User: How can a small helical binder suit a site that mixes positive charge, exposed backbone and greasy side chains? The target is a putative ssDNA binding protein.

Target sequence: MILSVTGHRPNKLGGYSIEAYSKLLVLATDQLSQLMPEKVLTGMALGWDTAIAEACFNLGIPFIACIPFRGQEKLWPQQSQDKYDNLVSNAAEVVIVSSGGYSASKMNKRNRYMVDNSDKVLALWDGTQGGTGNCVAYATIKNKTSINCYGDFKNV

Starting minibinder: MAESEEEIERRLREAMRHFEEEFGSGEVTSEADFDEATEQYTDVIEQYRFLRDQARAARRAAQ

Predicted starting complex, target first:
Amino acid sequence: MILSVTGHRPNKLGGYSIEAYSKLLVLATDQLSQLMPEKVLTGMALGWDTAIAEACFNLGIPFIACIPFRGQEKLWPQQSQDKYDNLVSNAAEVVIVSSGGYSASKMNKRNRYMVDNSDKVLALWDGTQGGTGNCVAYATIKNKTSINCYGDFKNV
Amino acid sequence: MAESEEEIERRLREAMRHFEEEFGSGEVTSEADFDEATEQYTDVIEQYRFLRDQARAARRAAQ
């Protein structure tokens, strides 16, 4: 089973502290240990995407870094860029979905690419409108099962 | 090495300016694209605000 992931950025997941990130890593590890996917597609955004990538590496599950355009991390603080570079270096494959620089449409195109190339979606979504909700809606249109672990996140 | 409070403030202003330029460009034309742009820039801005708050707290603790 090929799994893609979508989820909130850290500002909706308790913030940017080590403690907040540790909760995401625990949740990601637990979900992947239960699902045991053959490989995982992640967009490498901060938050859920990054925690999934780290959990995959720790569990020995191959992951594909699906990057919307070269330089997604360019504006981030240096320590965030360094973590991104390290995790991407651990990917089984790196896919750059679009050429050229930043645009929001390329972020959405990357999300559609991941759904189109997976069997199921693992979401960390509080149910509110936004990028995660849009990705889950696209998965439903494409008849891909979405698993939302937000209930489990609240118990970590 | 941790970034200085001054460097964090500079990077925060740069991120805000880049956000303003994108919304001024007319490239954001759909609700889904608006959601992605807003969320990405909010995340970048909040990352720098978190680092700034840490730097300020560390400076006060050292006084």

Expert: It has to replace the water around polar groups while covering nonpolar ones. The binder's second helix runs past target Gly131, Arg9, Tyr16 and Pro77, while its first lies beside target Leu75 and Tyr102. All structures and outcomes here are a model's predictions, plausible but untested by experiment.

User: With the starting design as the baseline, what does the binder substitution Glu39Lys do?

Expert: It is strongly disfavored by the calculation. Glu39 forms a salt bridge with target Arg9 and a hydrogen bond to the target's Gly131 backbone. The lysine design has no reliable placement, so repulsion from Arg9 is only an inference.

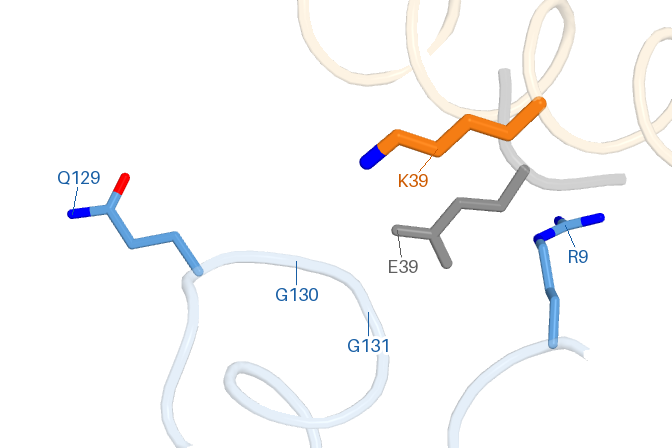
Glu39Lys, with the old side chain gray, the new one orange, and target residues including Arg9 and Gly131 blue. These views use one predicted model apiece and draw its polar contacts as dashes; the description keeps to bonds found in a majority of the models.

User: What about Glu3Gln, Arg11Met, Asp33Asn and Leu51Ser?

Expert: Together they are predicted to weaken binding greatly. Met11 loses arginine's hydrogen bond to the target's Trp76 backbone, and Ser51 gives up leucine's contact with target Pro77. Asn33 keeps its partners and position 3 is peripheral, but no single cause is isolated.

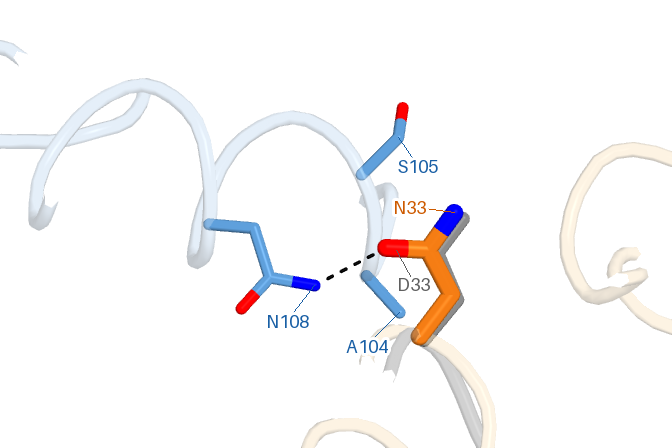
Asp33Asn beside target Ala104, Ser105 and Asn108.

User: And Glu22Ser with Glu39Asn?

Expert: The calculation disfavors the pair. Ser22 only grazes target Tyr102. Asn39 still touches target Arg9 but loses the salt bridge and the bond to target Gly131. Binder Asp43 pairs with Arg9 instead, giving up its hydrogen bonding to target Tyr16.

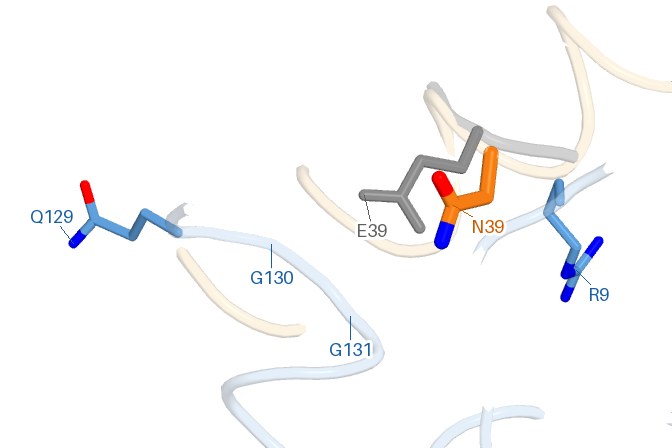
Glu39Asn near target Arg9 and Gly131.

User: How do Arg11Pro and Asp43Phe fare?

Expert: They are predicted to destabilize the complex. Phe43 adds contact with target Pro10, Leu46 and Trp76 but loses aspartate's side-chain hydrogen bond to target Tyr16. Pro11 drops the bond to the Trp76 backbone and may also distort the first helix.

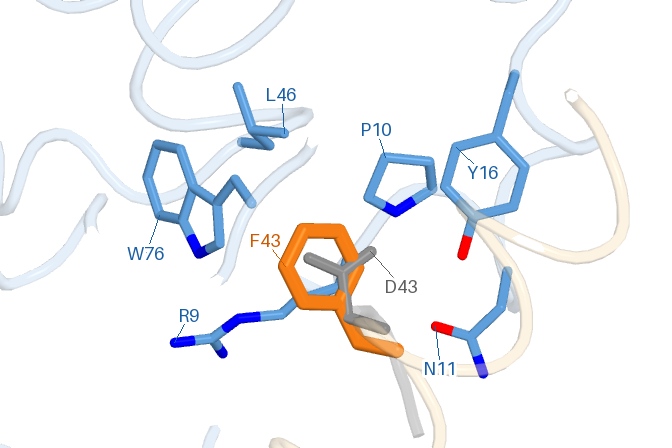
Asp43Phe among target Arg9, Pro10, Tyr16, Leu46 and Trp76.

User: What of Asp33Glu, Tyr41Leu, Glu46Asp and Phe50Leu?

Expert: This design is predicted to weaken binding. Binder positions 32 and 33 both lose hydrogen bonds to target Asn108. The leucines also cover less than the rings they replace, with Leu41 leaving target Tyr102 and Leu50 leaving target Ser17.

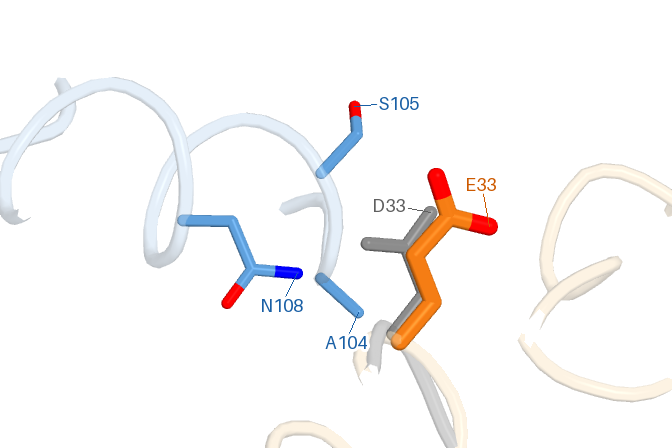
Asp33Glu beside target Ala104, Ser105 and Asn108.

User: What does Gln47His do?

Expert: It is favored by the calculation and becomes the baseline. His47 stays against target Tyr16 and Pro77, though glutamine's contact with target Leu46 and hydrogen bond to target Ser80 disappear. A flat imidazole may fit those rings better, but the contacts alone do not explain the gain.

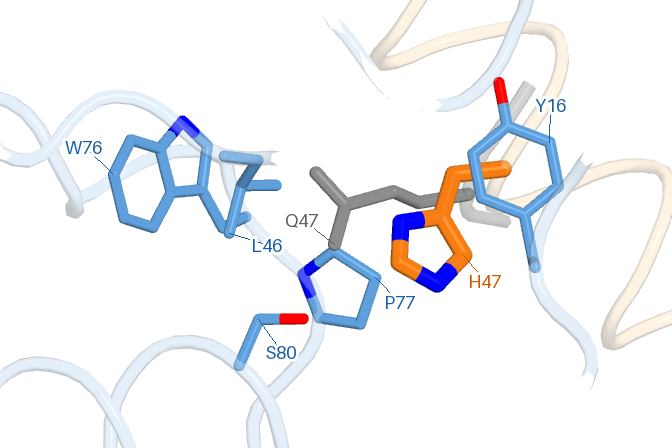
Gln47His with target Tyr16, Leu46, Pro77 and Ser80.

User: What about Glu22Leu, Asp43Tyr, His47Met and Phe50Val?

Expert: They are predicted to destabilize the complex greatly. Leu22 cannot hydrogen-bond to target Tyr102, and Tyr43 loses aspartate's side-chain bonds to target Asn11 and Tyr16. Tyr43 and Met47 both reach target Leu46, which apparently does not repay the polar losses.

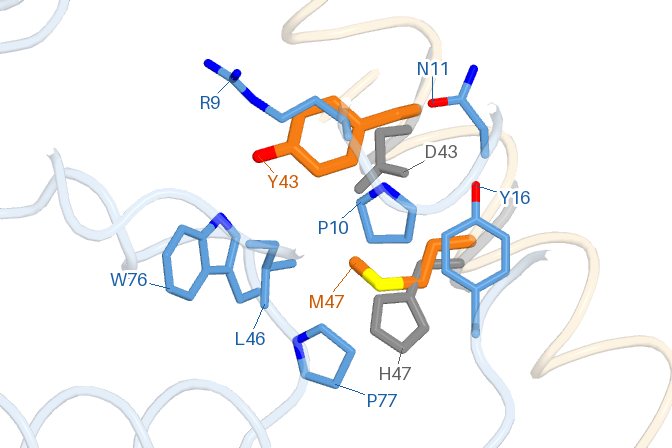
Asp43Tyr and His47Met among target Arg9, Asn11, Tyr16, Leu46 and Pro77.

User: And Glu39Gln?

Expert: Predicted binding is essentially unchanged. Glutamine keeps the hydrogen bond to the target's Gly131 backbone and rests against target Arg9. Glu39 has no salt bridge in this baseline, and the result suggests that the backbone bond matters more here than negative charge.

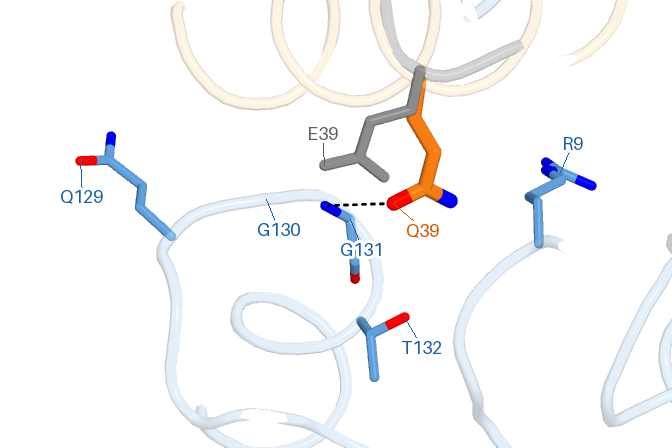
Glu39Gln near target Arg9 and Gly131.

User: How does Phe50Trp compare?

Expert: The calculation is indifferent, so Phe50 stays. Tryptophan keeps contact with target Tyr16 and extends to target Ser17, suggesting that phenylalanine already covers the useful surface.

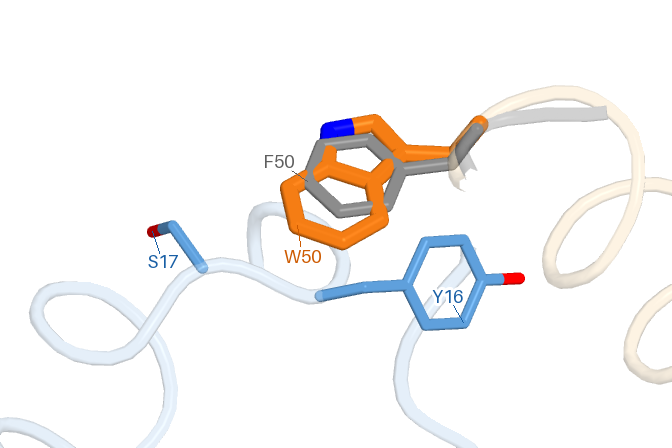
Phe50Trp against target Tyr16 and Ser17.

User: What happens with just Glu3Gln and Asp33Asn?

Expert: The pair is predicted to weaken binding. The contacts do not show why: Gln3 settles against target Gln78, and Asn33 keeps the hydrogen bond to target Asn108. Both substitutions remove negative charge, which might matter beside a site bearing arginine and lysine.

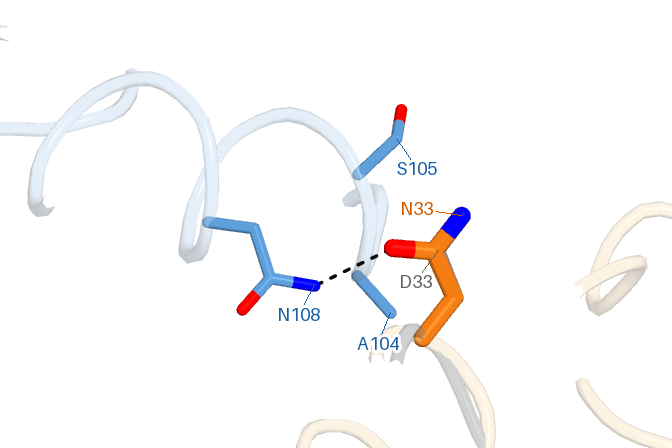
Asp33Asn with target Ala104, Ser105 and Asn108.

User: And Arg11His, Ala32Thr, Asp33Trp and Gln40Glu?

Expert: The calculation strongly disfavors them. Glu40 gains a salt bridge with target Arg9 and a hydrogen bond to target Trp76. However, His11 loses the bond to the Trp76 backbone, and Thr32 and Trp33 lean on target Asn108 without the former hydrogen bonds. Those losses may mask any benefit at position 40.

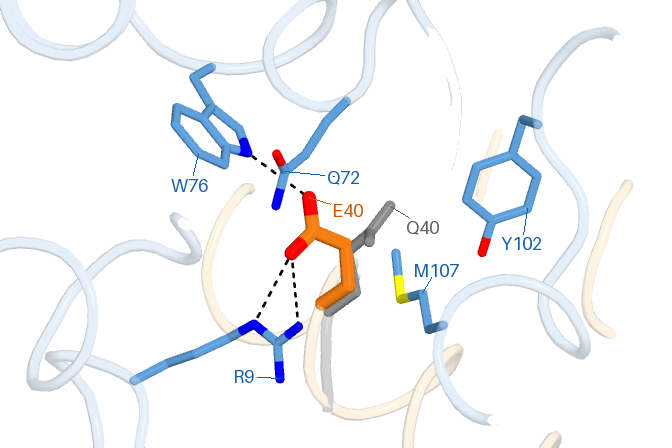
Gln40Glu among target Arg9, Trp76, Tyr102 and Met107.

User: What does Val44Ile do?

Expert: It leaves predicted stability about the same, and Val44 stays. Isoleucine touches target Trp76 as well as Leu75, so there seems to be room for an extra methyl group but little reward.

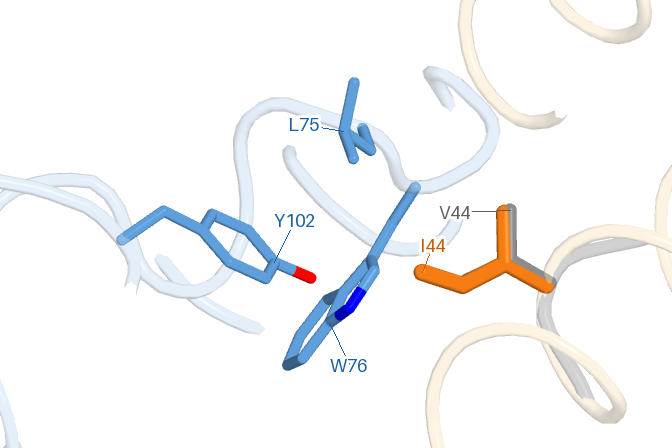
Val44Ile beside target Leu75, Trp76 and Tyr102.

User: How about Arg11Ile, Gln40Met, Asp43Gln and Tyr48Leu?

Expert: A large weakening of binding is predicted. Ile11 and Leu48 lack side-chain donors for the target backbone at Leu75 and Trp76, and Gln43 loses the bonds to target Asn11 and Tyr16. Met40 simply stays against target Tyr102. Removing so much polar anchoring is the likely cost.

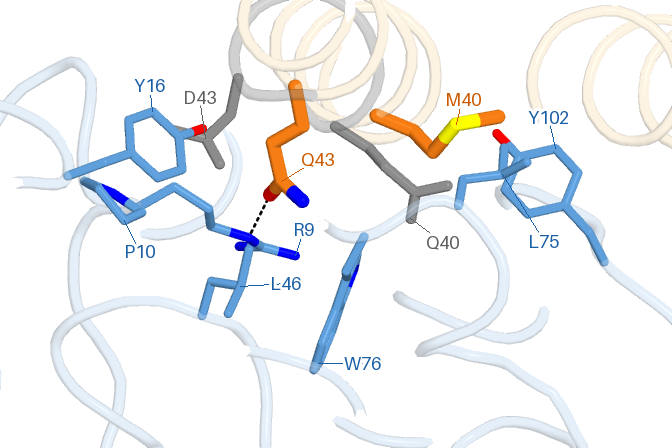
Asp43Gln and Gln40Met with target Arg9, Tyr16 and Tyr102.

User: And Glu36Tyr?

Expert: It is predicted to destabilize the complex. Tyrosine hydrogen-bonds to target Asn111 and the Gly131 backbone but sacrifices the salt bridge with target Arg9. Binder Ala32 and Asp33 also lose their bonds to target Asn108, perhaps because the ring now crowds that residue.

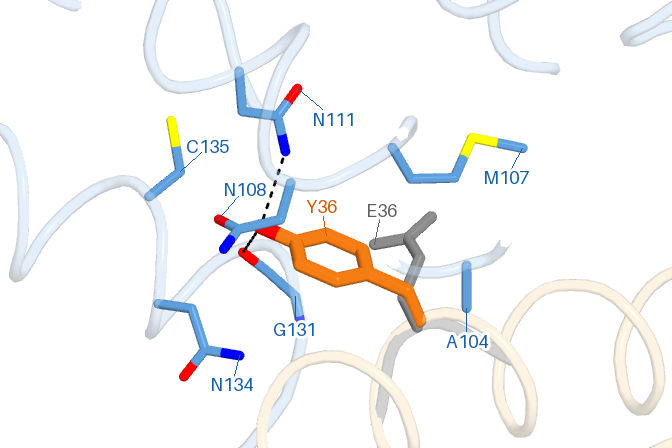
Glu36Tyr among target Met107, Asn108, Asn111 and Gly131.

User: What of Glu22Val with Gln40Asp?

Expert: This design is predicted to strengthen binding and becomes the baseline. Val22 keeps contact with target Tyr102, while the hydrogen bond to that tyrosine passes from Glu22 to Asp40, which also touches target Met107. Binder Phe19 now meets Tyr102 too. Nonpolar cover plus a short carboxylate plausibly suits a tyrosine, though neither substitution can be credited alone.

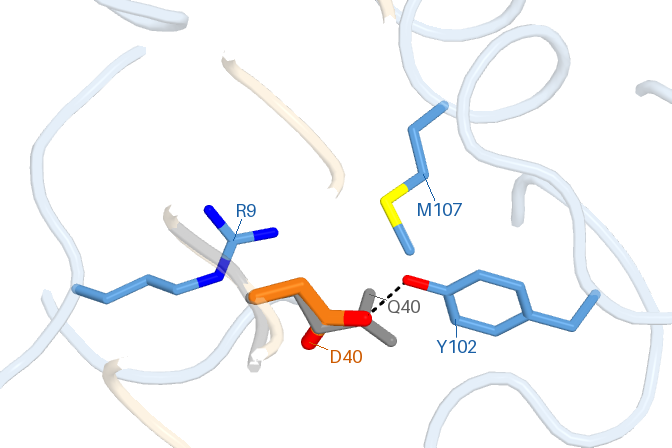
Gln40Asp beside target Arg9, Tyr102 and Met107.

User: How do Asp33His, Asp40Gln, Thr42Gln and His47Leu fare?

Expert: They are heavily disfavored by the calculation. His33 loses the hydrogen bond to target Asn108, as does binder Ala32, and Gln40 loses the one to target Tyr102. These seem likelier causes than Gln42, which sits clear of the target, or Leu47, which keeps histidine's partners and adds target Leu46.

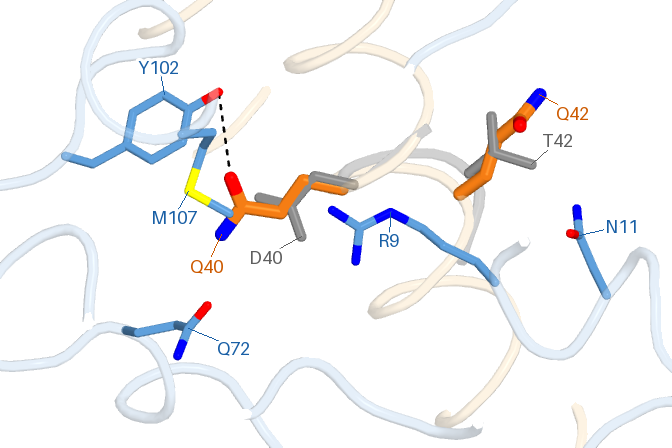
Asp40Gln and Thr42Gln with target Arg9, Asn11, Tyr102 and Met107.

User: What about His18Phe, Glu20Ala, Glu31Arg and Glu39Asp?

Expert: They are predicted to stabilize the complex, and all four enter the baseline. Phe18 offers target Leu75 and Tyr102 a greasier ring than histidine. Asp39 keeps the bond to the target's Gly131 backbone, while its position's salt bridge with target Arg9, present in the preceding baseline, passes to binder Asp43. Ala20 and Arg31 make little or no contact, but individual contributions remain unresolved.

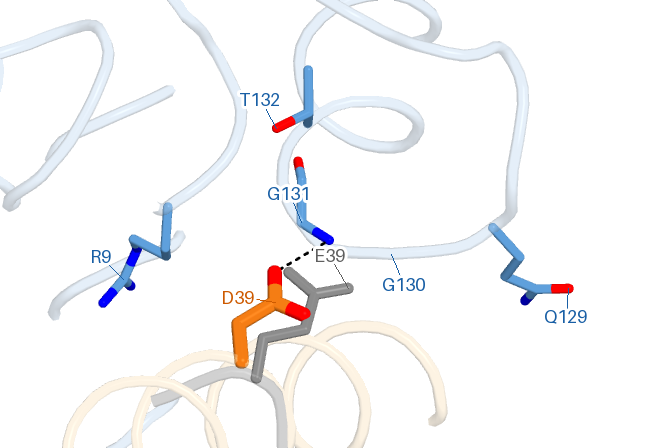
Glu39Asp near target Arg9 and Gly131.

User: And Val22Gln, Ala37Gly, Glu46Arg and Phe50Ile?

Expert: Binding is predicted to weaken sharply. Arg46 only brushes target Asn11 and Tyr16, where glutamate sits closely, and Ile50 loses target Ser17. Gln22 still meets target Tyr102, but binder Asp40 no longer hydrogen-bonds to it. Gly37 may also loosen the second helix.

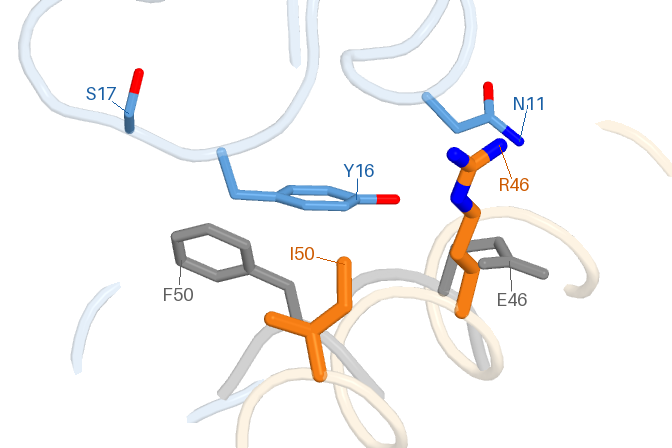
Glu46Arg and Phe50Ile beside target Asn11, Tyr16 and Ser17.

User: What does Arg31Gly do?

Expert: The calculation shows no real preference, so Arg31 stays. Arginine only skims target Gln129, so glycine probably gives up little by losing that contact.

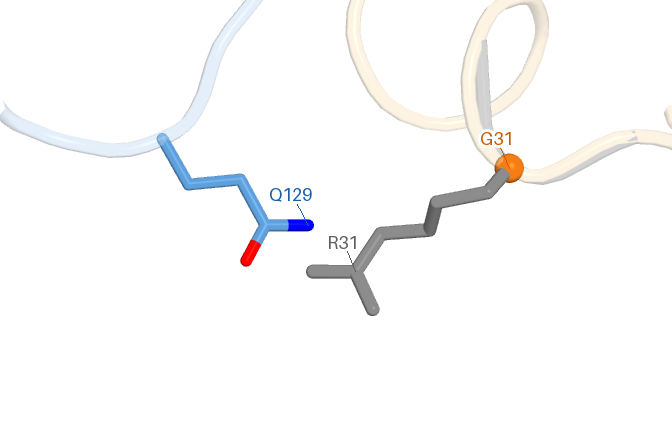
Arg31Gly near target Gln129.

User: Which design comes out best overall?

Expert: The one carrying His18Phe, Glu20Ala, Glu22Val, Glu31Arg, Glu39Asp, Gln40Asp and Gln47His. The calculation strongly favors it over the start, and its interface is confidently predicted.

Final sequence: MAESEEEIERRLREAMRFFAEVFGSGEVTSRADFDEATDDYTDVIEHYRFLRDQARAARRAAQ

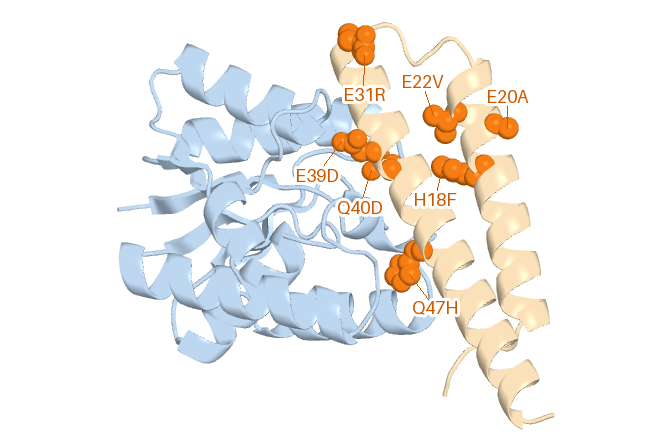
The final complex, with the target pale blue, the binder pale orange and side chains that differ from the start as orange spheres.

User: What does this target want from a binder?

Expert: The predictions favor an acidic face on the second helix. Binder Glu36, Asp40 and Asp43 form salt bridges with target Arg9 and hydrogen-bond to target Asn111, Tyr102 and Tyr16, respectively. Position 39 suits a side chain that bonds to the target's Gly131 backbone, as aspartate, glutamate and glutamine do. Binder Ala32 and Asp33 hold target Asn108, while binder Arg11 and Tyr48 donate hydrogen bonds to the target backbone around Trp76, though support for these comes only from combined substitutions.

Around that polar center, the favored design places Phe18, Val22 and Val44 over the target's Leu75 and Tyr102 patch, His47 against target Tyr16 and Pro77, and an aromatic ring at position 50. Extra bulk at 44 or 50 brings no predicted gain. The predictions argue against lysine at 39, aromatic replacements for the acids at 36 and 43, and designs that trade several hydrogen bonds for nonpolar contact.